Target, a DNA-binding PadR family transcriptional regulator from Actinomycetes (possibly one domain of it): MSLRHAVLGLIAEMDGASGYDLLKMFEISLGNVWPARQSQLYGELGKLADAGLIEVAEEGPRGRKVYRITESGRAELRHWLVDVPSKGSRKDESLLRVFFLGLVEPGEAQRYMRAHVAGLGSYLDELAALEKNVDWGEDDLSVYGRLVIEYGKRFAAMRRDWFDWAAREIETLGERGSERGSERGSERGSESGSESARGREH

Starting design, a 77-residue minibinder: DDEEDEEFDEELEYLLRLFDSPDLSAEEVVEIFQRLVELVSRRFRRFFSRRQIAVLIAFRYPLHFMDNEDDIAARRQ

Computed backbone of the complex, before any changes:
Amino acid sequence: MSLRHAVLGLIAEMDGASGYDLLKMFEISLGNVWPARQSQLYGELGKLADAGLIEVAEEGPRGRKVYRITESGRAELRHWLVDVPSKGSRKDESLLRVFFLGLVEPGEAQRYMRAHVAGLGSYLDELAALEKNVDWGEDDLSVYGRLVIEYGKRFAAMRRDWFDWAAREIETLGERGSERGSERGSERGSESGSESARGREH
Amino acid sequence: DDEEDEEFDEELEYLLRLFDSPDLSAEEVVEIFQRLVELVSRRFRRFFSRRQIAVLIAFRYPLHFMDNEDDIAARRQ
């Protein structure tokens, strides 16, 4: 129910926000990784209200609906943040693909690895440029937001380093395969002057 | 009002599509980021300072990466 707590957290940050304000801020901050349709967000607002975690009021000349977190809502949010263990499993399709890269030619596997190195390098440059253009303050959003940015940097850097190492290992395998192919071809008595059979991967 | 919200929606959608694009240089990312901060901070100044809006928008970047690894590998050569 991470949508539930993401919406609840935004309401806690935006006390008295309209449904439109909440939808837009969700889209701005989280929408690229937790895509939620407008109906899902309004549905969650209804569920939170029914549970007594938020309340609905009308404000302004037109009686626009606004949402405020209740004391029960704050307690629920605190409980979820620090008392409920995270149970998400992390699936890494890249590692699954790496496991099977022996089914393609070493050159193909190497290109796959090097594409990741290049992409991660570009991403790290972009993230560094963004970080330098944020005027970090001492408020909680700056402090904890900085922690998330730092996680992204370290995660991408670790992955880039690993893919770079893996590309070099695959390059070595390709060289050994070529060398083994030459030796194997000589042993098989291939046609005079013809290219030998390919070696086997390491 | 509704008309002002529609104009905000259109501009926001455009800028977010650009910001999430895989083909940007670091300089372009910063330029689009600053345009987003300008647009959003004006609309939401009741709730957040300009600095806080910058943090909230920048937050998209590490999250997008973790969810779209294969798109990273396909980035411009």

The structures and binding effects reported here are all computed; plausible as they may be, they are predictions, not measurements.

### F44V + R46T

Both mutations fall in the binder's helix 2, and the best design so far is the starting design itself. F44 lies against M14, D21, K24 and M25 of the target. R46 reaches the target with its side chain, which hydrogen-bonds to the backbone of G16.

Variant F44V + R46T → predicted affinity loss, and a large one. The starting design is kept.

V44 retains only the contact with target M25, and T46 makes no lasting contact at all. The likely reason is lost reach: valine is much smaller than phenylalanine, and threonine is shorter than arginine and uncharged. The variant does not show how the loss divides between the two positions.

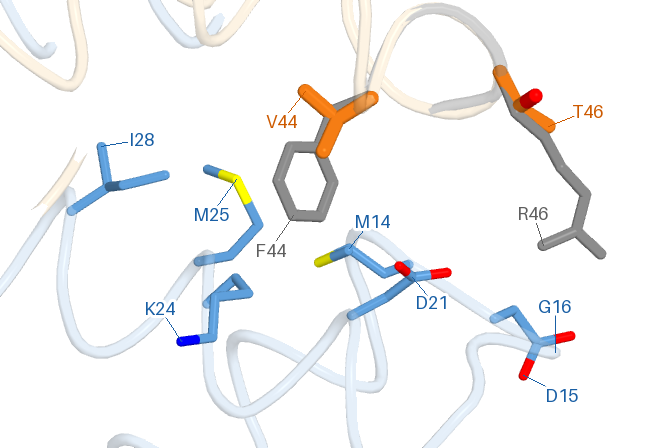
F44V and R46T on the binder, with old side chains in gray, new ones in orange, and target residues M14, D15, G16, D21, K24, M25 and I28 in blue. Only one of the repeated predictions is pictured each time, with dashes for its possible hydrogen bonds; some don't hold up in repeat predictions, and the text doesn't count them.

### D9L + F65V

D9, in the binder's helix 1, hydrogen-bonds to target Y20, rests against the same tyrosine and forms a salt bridge with K24. F65, in helix 3, sits among L120, Y123, F155 and A156 of the target, a largely hydrophobic group.

When D9L + F65V is introduced into the best design so far, predicted binding to the target is weakened. Neither mutation is carried forward.

L9 still touches Y20 and K24, but an uncharged leucine cannot pair with the lysine. V65 keeps Y123 and F155 and loses L120 and A156, as expected of a smaller side chain. Either change could plausibly cost affinity, and the variant does not separate them.

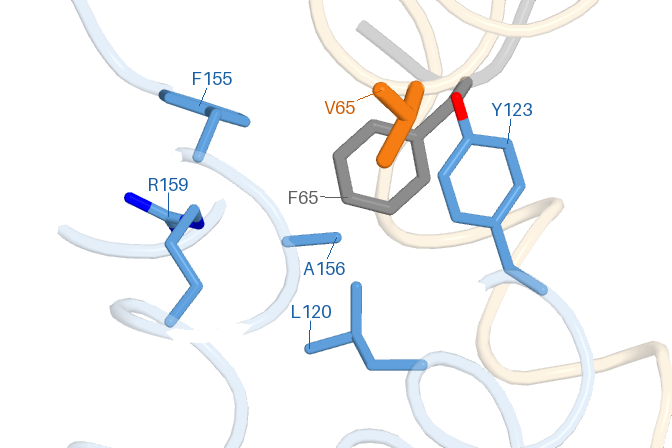
F65V on the binder, beside target residues L120, Y123, F155, A156 and R159.

### P62V + I72W

Both positions are in the binder's helix 3. P62 touches target I149, and I72 touches L120 and Y123.

The P62V + I72W change is predicted to help binding. Both mutations are carried forward, and the best design so far now has V62 and W72.

V62 keeps I149 and adds L127, another hydrophobic residue of the target. W72 gives up L120 but stays on Y123, adds G119 and gains a hydrogen bond to E126. A plausible reading is that tryptophan suits this spot because it is large and aromatic yet can also hydrogen-bond. Because the mutations arrive together, the gain belongs to the pair.

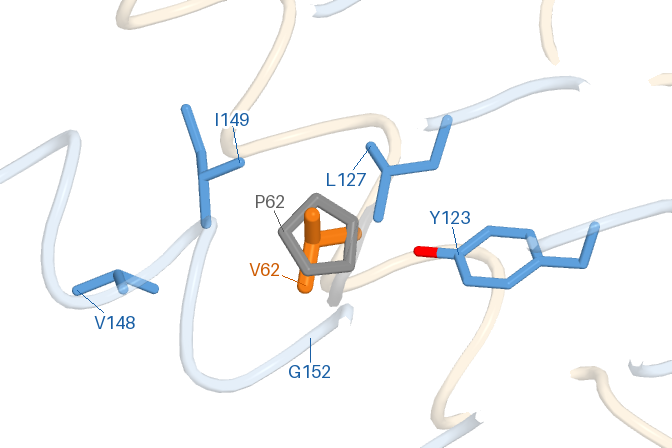
P62V on the binder, beside target residues Y123, L127, V148, I149 and G152.

### V55I + R76A

V55, in helix 3, touches W136, S142 and G145 of the target. R76, in the loop at the binder's C-terminal end, has no lasting contact with the target.

When V55I + R76A is introduced into the best design so far, predicted binding to the target holds steady. V55 and R76 are kept.

I55 trades G145 for L141 while holding W136 and S142, and A76 settles against A115 and A118. Isoleucine is only slightly larger than valine and equally hydrophobic, so a small effect at position 55 is unsurprising. The new contacts of A76 bring no visible benefit.

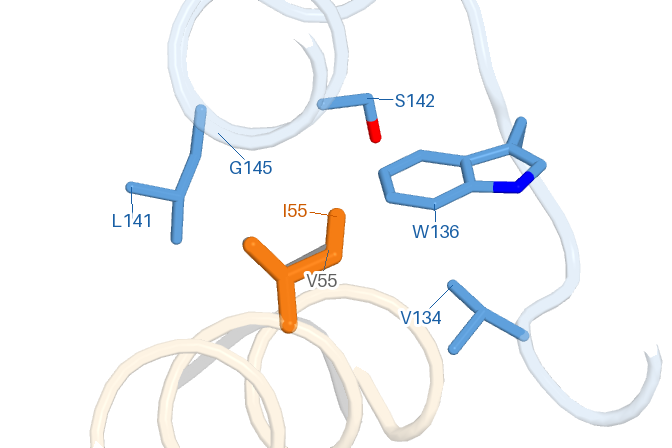
V55I on the binder, beside target residues V134, W136, L141, S142 and G145.

### E7A + Q34L

E7, in helix 1, makes no lasting contact with the target. Q34, in helix 2, hydrogen-bonds to target N133.

Variant E7A + Q34L → predicted affinity parity. The best design so far is unchanged.

A7 is as free of the target as E7 was. L34 still rests against N133 but cannot hydrogen-bond to it through its side chain. Perhaps the contact that remains makes up for the lost hydrogen bond, or perhaps that bond contributes little in the model.

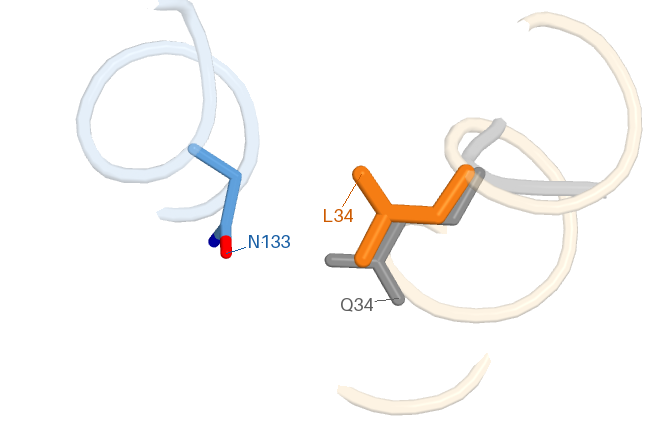
Q34L on the binder, beside target residue N133.

### L24I + R60M

L24, in the loop between helices 1 and 2, only grazes target E126. R60, in helix 3, hydrogen-bonds through its side chain to the backbone of E27 and lies against I28 and S29.

When L24I + R60M is introduced into the best design so far, predicted binding to the target is weakened. L24 and R60 stay.

I24 grazes E126 just as L24 did. M60 still covers I28 and S29, but the hydrogen bond to E27 is gone, since methionine has no charged, strongly polar group to replace that of arginine. The loss therefore probably comes mainly from R60M, though the pair is not split.

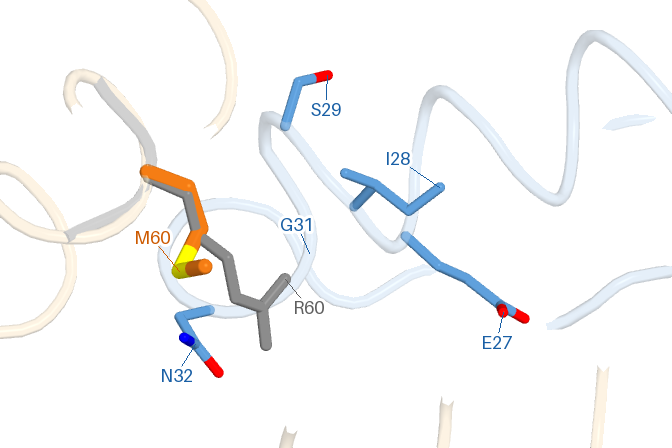
R60M on the binder, beside target residues E27, I28, S29, G31 and N32.

### R46S + A73L

R46, in helix 2, is again hydrogen-bonded to the backbone of target G16. A73, near the end of helix 3, touches H116.

The R46S + A73L change is predicted to be neutral for binding. Both original residues are kept.

S46 loses its hold on the target, while L73, a larger hydrophobic residue, keeps H116 and adds A115. The two effects may offset each other, or each may be small. Either way, losing the arginine at position 46 is tolerated here, which suggests that F44V caused much of the large loss seen with F44V + R46T.

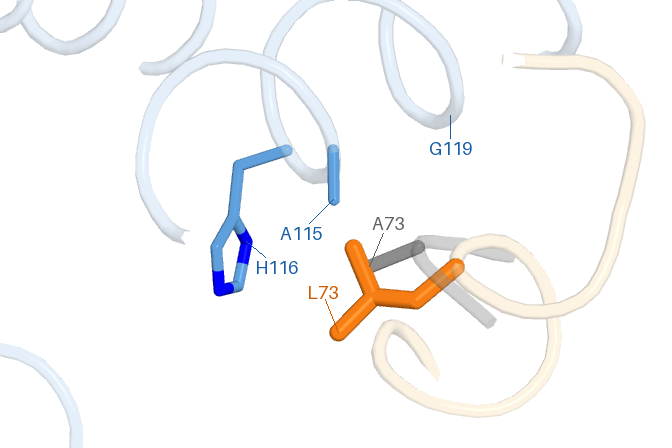
A73L on the binder, beside target residues A115, H116 and G119.

### V55I + L56I

These neighbors are in helix 3. V55 touches W136, S142 and G145 of the target, and L56 touches S29 and L141.

When V55I + L56I is introduced into the best design so far, predicted binding to the target improves. Both mutations are carried forward, joining V62 and W72.

I55 keeps the same three target residues as V55. I56 holds S29 and L141 and adds M25, so its branched side chain seems to fit well among them. Nearby, binder R60 now also hydrogen-bonds to the backbone of I28. V55I brought no gain when paired with R76A, which hints that L56I, or the combination, matters more; L56I is not tested alone.

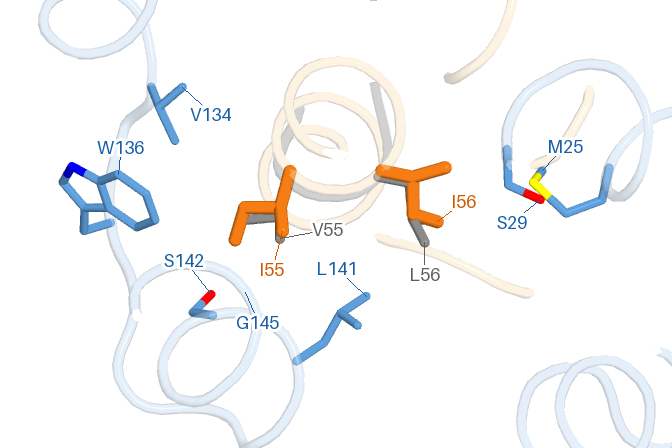
V55I and L56I on the binder, beside target residues M25, S29, V134, W136, L141, S142 and G145.

### A26E + Q34L

Both mutations are in helix 2. A26 touches target E126, and Q34 hydrogen-bonds to N133.

Variant A26E + Q34L → predicted affinity parity. A26 and Q34 are kept.

E26 stays against E126 and also reaches A129, but it brings a negative charge close to D125 and next to E126, both acidic. Repulsion may cancel what the longer side chain gains. L34 again rests against N133 without the hydrogen bond, and again there is no clear cost.

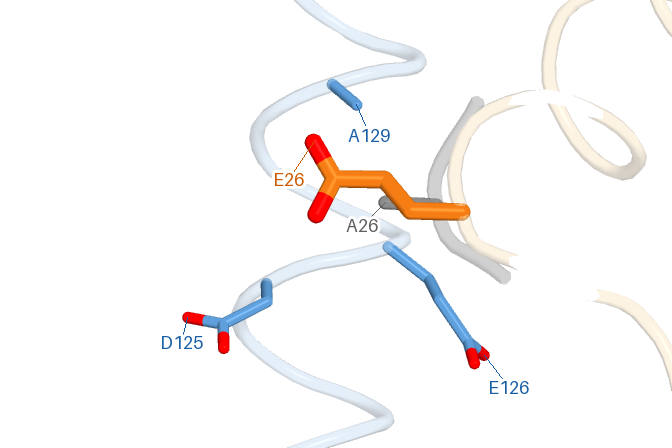
A26E on the binder, beside target residues D125, E126 and A129.

### F47S + D67G

F47, in helix 2, covers M14, G16, A17 and D21 of the target. D67, in helix 3, touches V33.

When F47S + D67G is introduced into the best design so far, predicted binding to the target is weakened. F47 and D67 remain.

S47 keeps only M14, and G67 has no lasting contact. Serine is small and polar, a poor substitute for a phenylalanine that spans four target residues, so F47S is the likelier source of the loss. Glycine can also loosen a helix, however, so D67G may contribute.

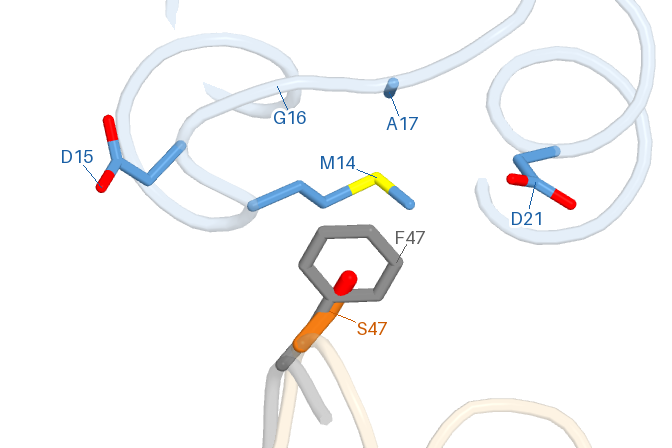
F47S on the binder, beside target residues M14, D15, G16, A17 and D21.

### E69P + R75K

E69, in helix 3, hydrogen-bonds to target H116, forms a salt bridge with R159 and also touches L120. R75, in the C-terminal loop, forms a salt bridge with E126.

The E69P + R75K change is predicted to be neutral for binding. The best design so far is unchanged.

K75 preserves the salt bridge with E126, as expected when one positive charge replaces another. P69 keeps only a contact with R159, losing both the salt bridge and the hydrogen bond. The contacts do not explain why so visible a loss costs nothing.

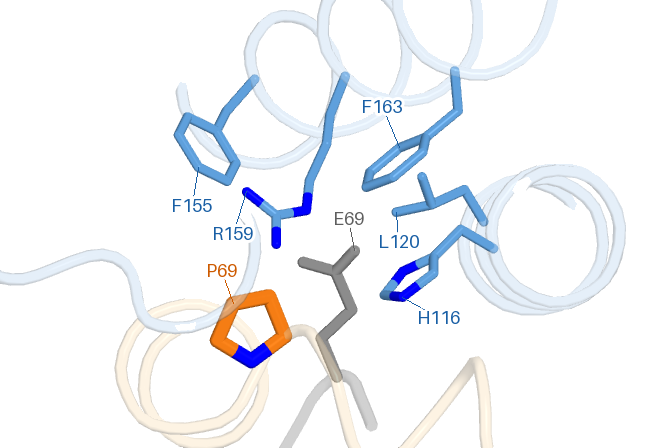
E69P on the binder, beside target residues H116, L120, F155, R159 and F163.

### A26E + E69P

A26, in helix 2, touches target E126. E69, in helix 3, has its hydrogen bond to H116 and its salt bridge with R159.

When A26E + E69P is introduced into the best design so far, predicted binding to the target holds steady. Neither mutation is kept.

E26 now touches D125, E126 and A129, again placing a negative charge beside acidic residues. P69 is again left with R159 alone. Extra contact at position 26 seems to be worth little when the charges are alike.

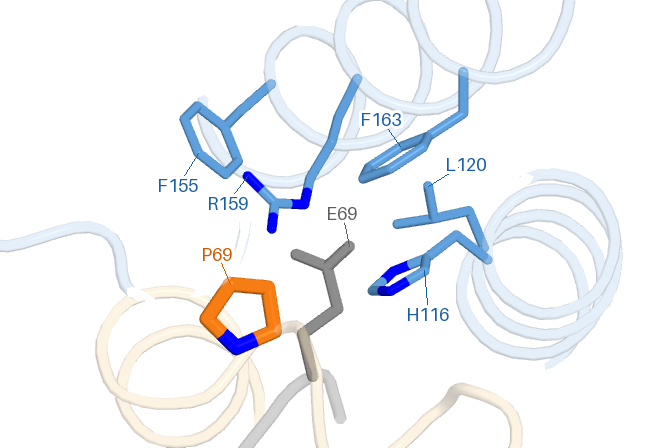
E69P on the binder, in the variant that also has A26E, beside target residues H116, L120, F155, R159 and F163.

### I57L + M66A

Both positions are in helix 3. I57 barely meets target I28, while M66 lies against Y151 and F155.

Variant I57L + M66A → predicted affinity parity. I57 and M66 are kept.

L57 makes a firmer contact with I28. A66 is too short to hold either aromatic residue, and its contacts vanish. The gain at 57 may offset the loss at 66, or M66 may simply contribute little; the pair cannot say which.

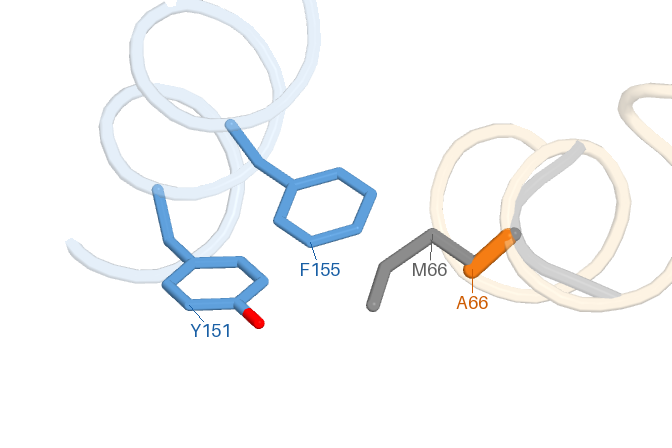
M66A on the binder, beside target residues Y151 and F155.

### E31D + E69P

E31, in helix 2, has no lasting contact with the target. E69 holds H116 and R159 as before.

When E31D + E69P is introduced into the best design so far, predicted binding to the target is left essentially unchanged. Both original residues stay.

D31 also stays clear of the target and keeps the same charge, so little effect is expected there. P69 once more retains only R159. With three different partners, E69P has no clear predicted cost, so the polar contacts of E69 appear dispensable in the model.

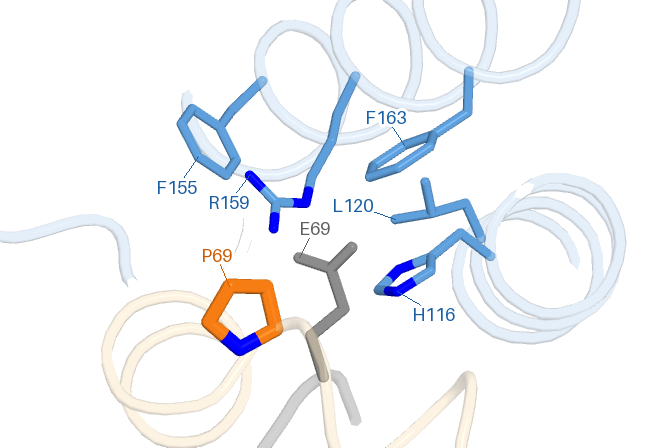
E69P on the binder, in the variant that also has E31D, beside target residues H116, L120, F155, R159 and F163.

### E7A + R76A

E7, in helix 1, and R76, in the C-terminal loop, both lack lasting contacts with the target.

The E7A + R76A change is predicted to be neutral for binding. Neither mutation is carried forward.

A7 remains clear of the target, and A76 touches A118. Removing two opposite charges that do not engage the target would be expected to matter little, and a single small contact adds nothing noticeable.

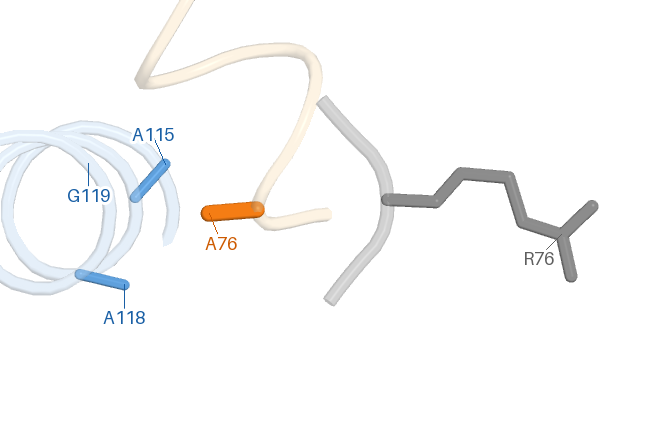
R76A on the binder, with the old binder laid onto the new pose, beside target residues A115, A118 and G119.

### The overall best design

The best design overall is the starting design with V55I + L56I + P62V + I72W, all in helix 3. It is predicted to bind better than the start.

Final design: DDEEDEEFDEELEYLLRLFDSPDLSAEEVVEIFQRLVELVSRRFRRFFSRRQIAIIIAFRYVLHFMDNEDDWAARRQ

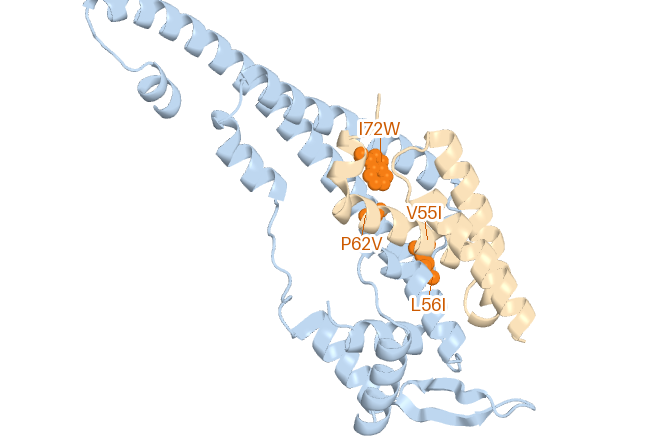
The whole final complex, with the target in pale blue, the binder in pale orange, and the side chains that differ from the start as orange spheres.

### What this target wants from a binder

The predictions favor a binder whose helix 3 lies along the target with well-fitted hydrophobic side chains. Isoleucines at 55 and 56 face W136, S142, G145, M25, S29 and L141, and valine at 62 meets L127 and I149. Position 72 favors a large aromatic residue that can also hydrogen-bond, as tryptophan does with Y123 and E126. These gains came in pairs, so the share of each residue remains open.

In helix 2, large aromatic side chains are favored at 44 and 47, where they cover M14, D21 and their neighbors. The evidence is firmer for F44, because losing R46 was tolerated in another variant; F47 was tested only alongside D67G. Position 60 favors arginine, which hydrogen-bonds to the target's backbone near E27, where methionine cannot. D9 and F65 are also worth keeping, although they were changed only together.

Other positions look forgiving. Q34L, A26E, E69P, E7A and R76A each came out neutral with two or more partners, even where a hydrogen bond or salt bridge disappeared. R75K, which keeps its charge, and M66A were neutral too, each in a single pairing.

What to avoid, then, is shrinking the large aromatic residues, replacing R60 with a side chain that cannot hydrogen-bond as it does, and expecting much from added negative charge near D125 and E126. A contact visible in the model is not proof that it matters: some could be lost at no predicted cost.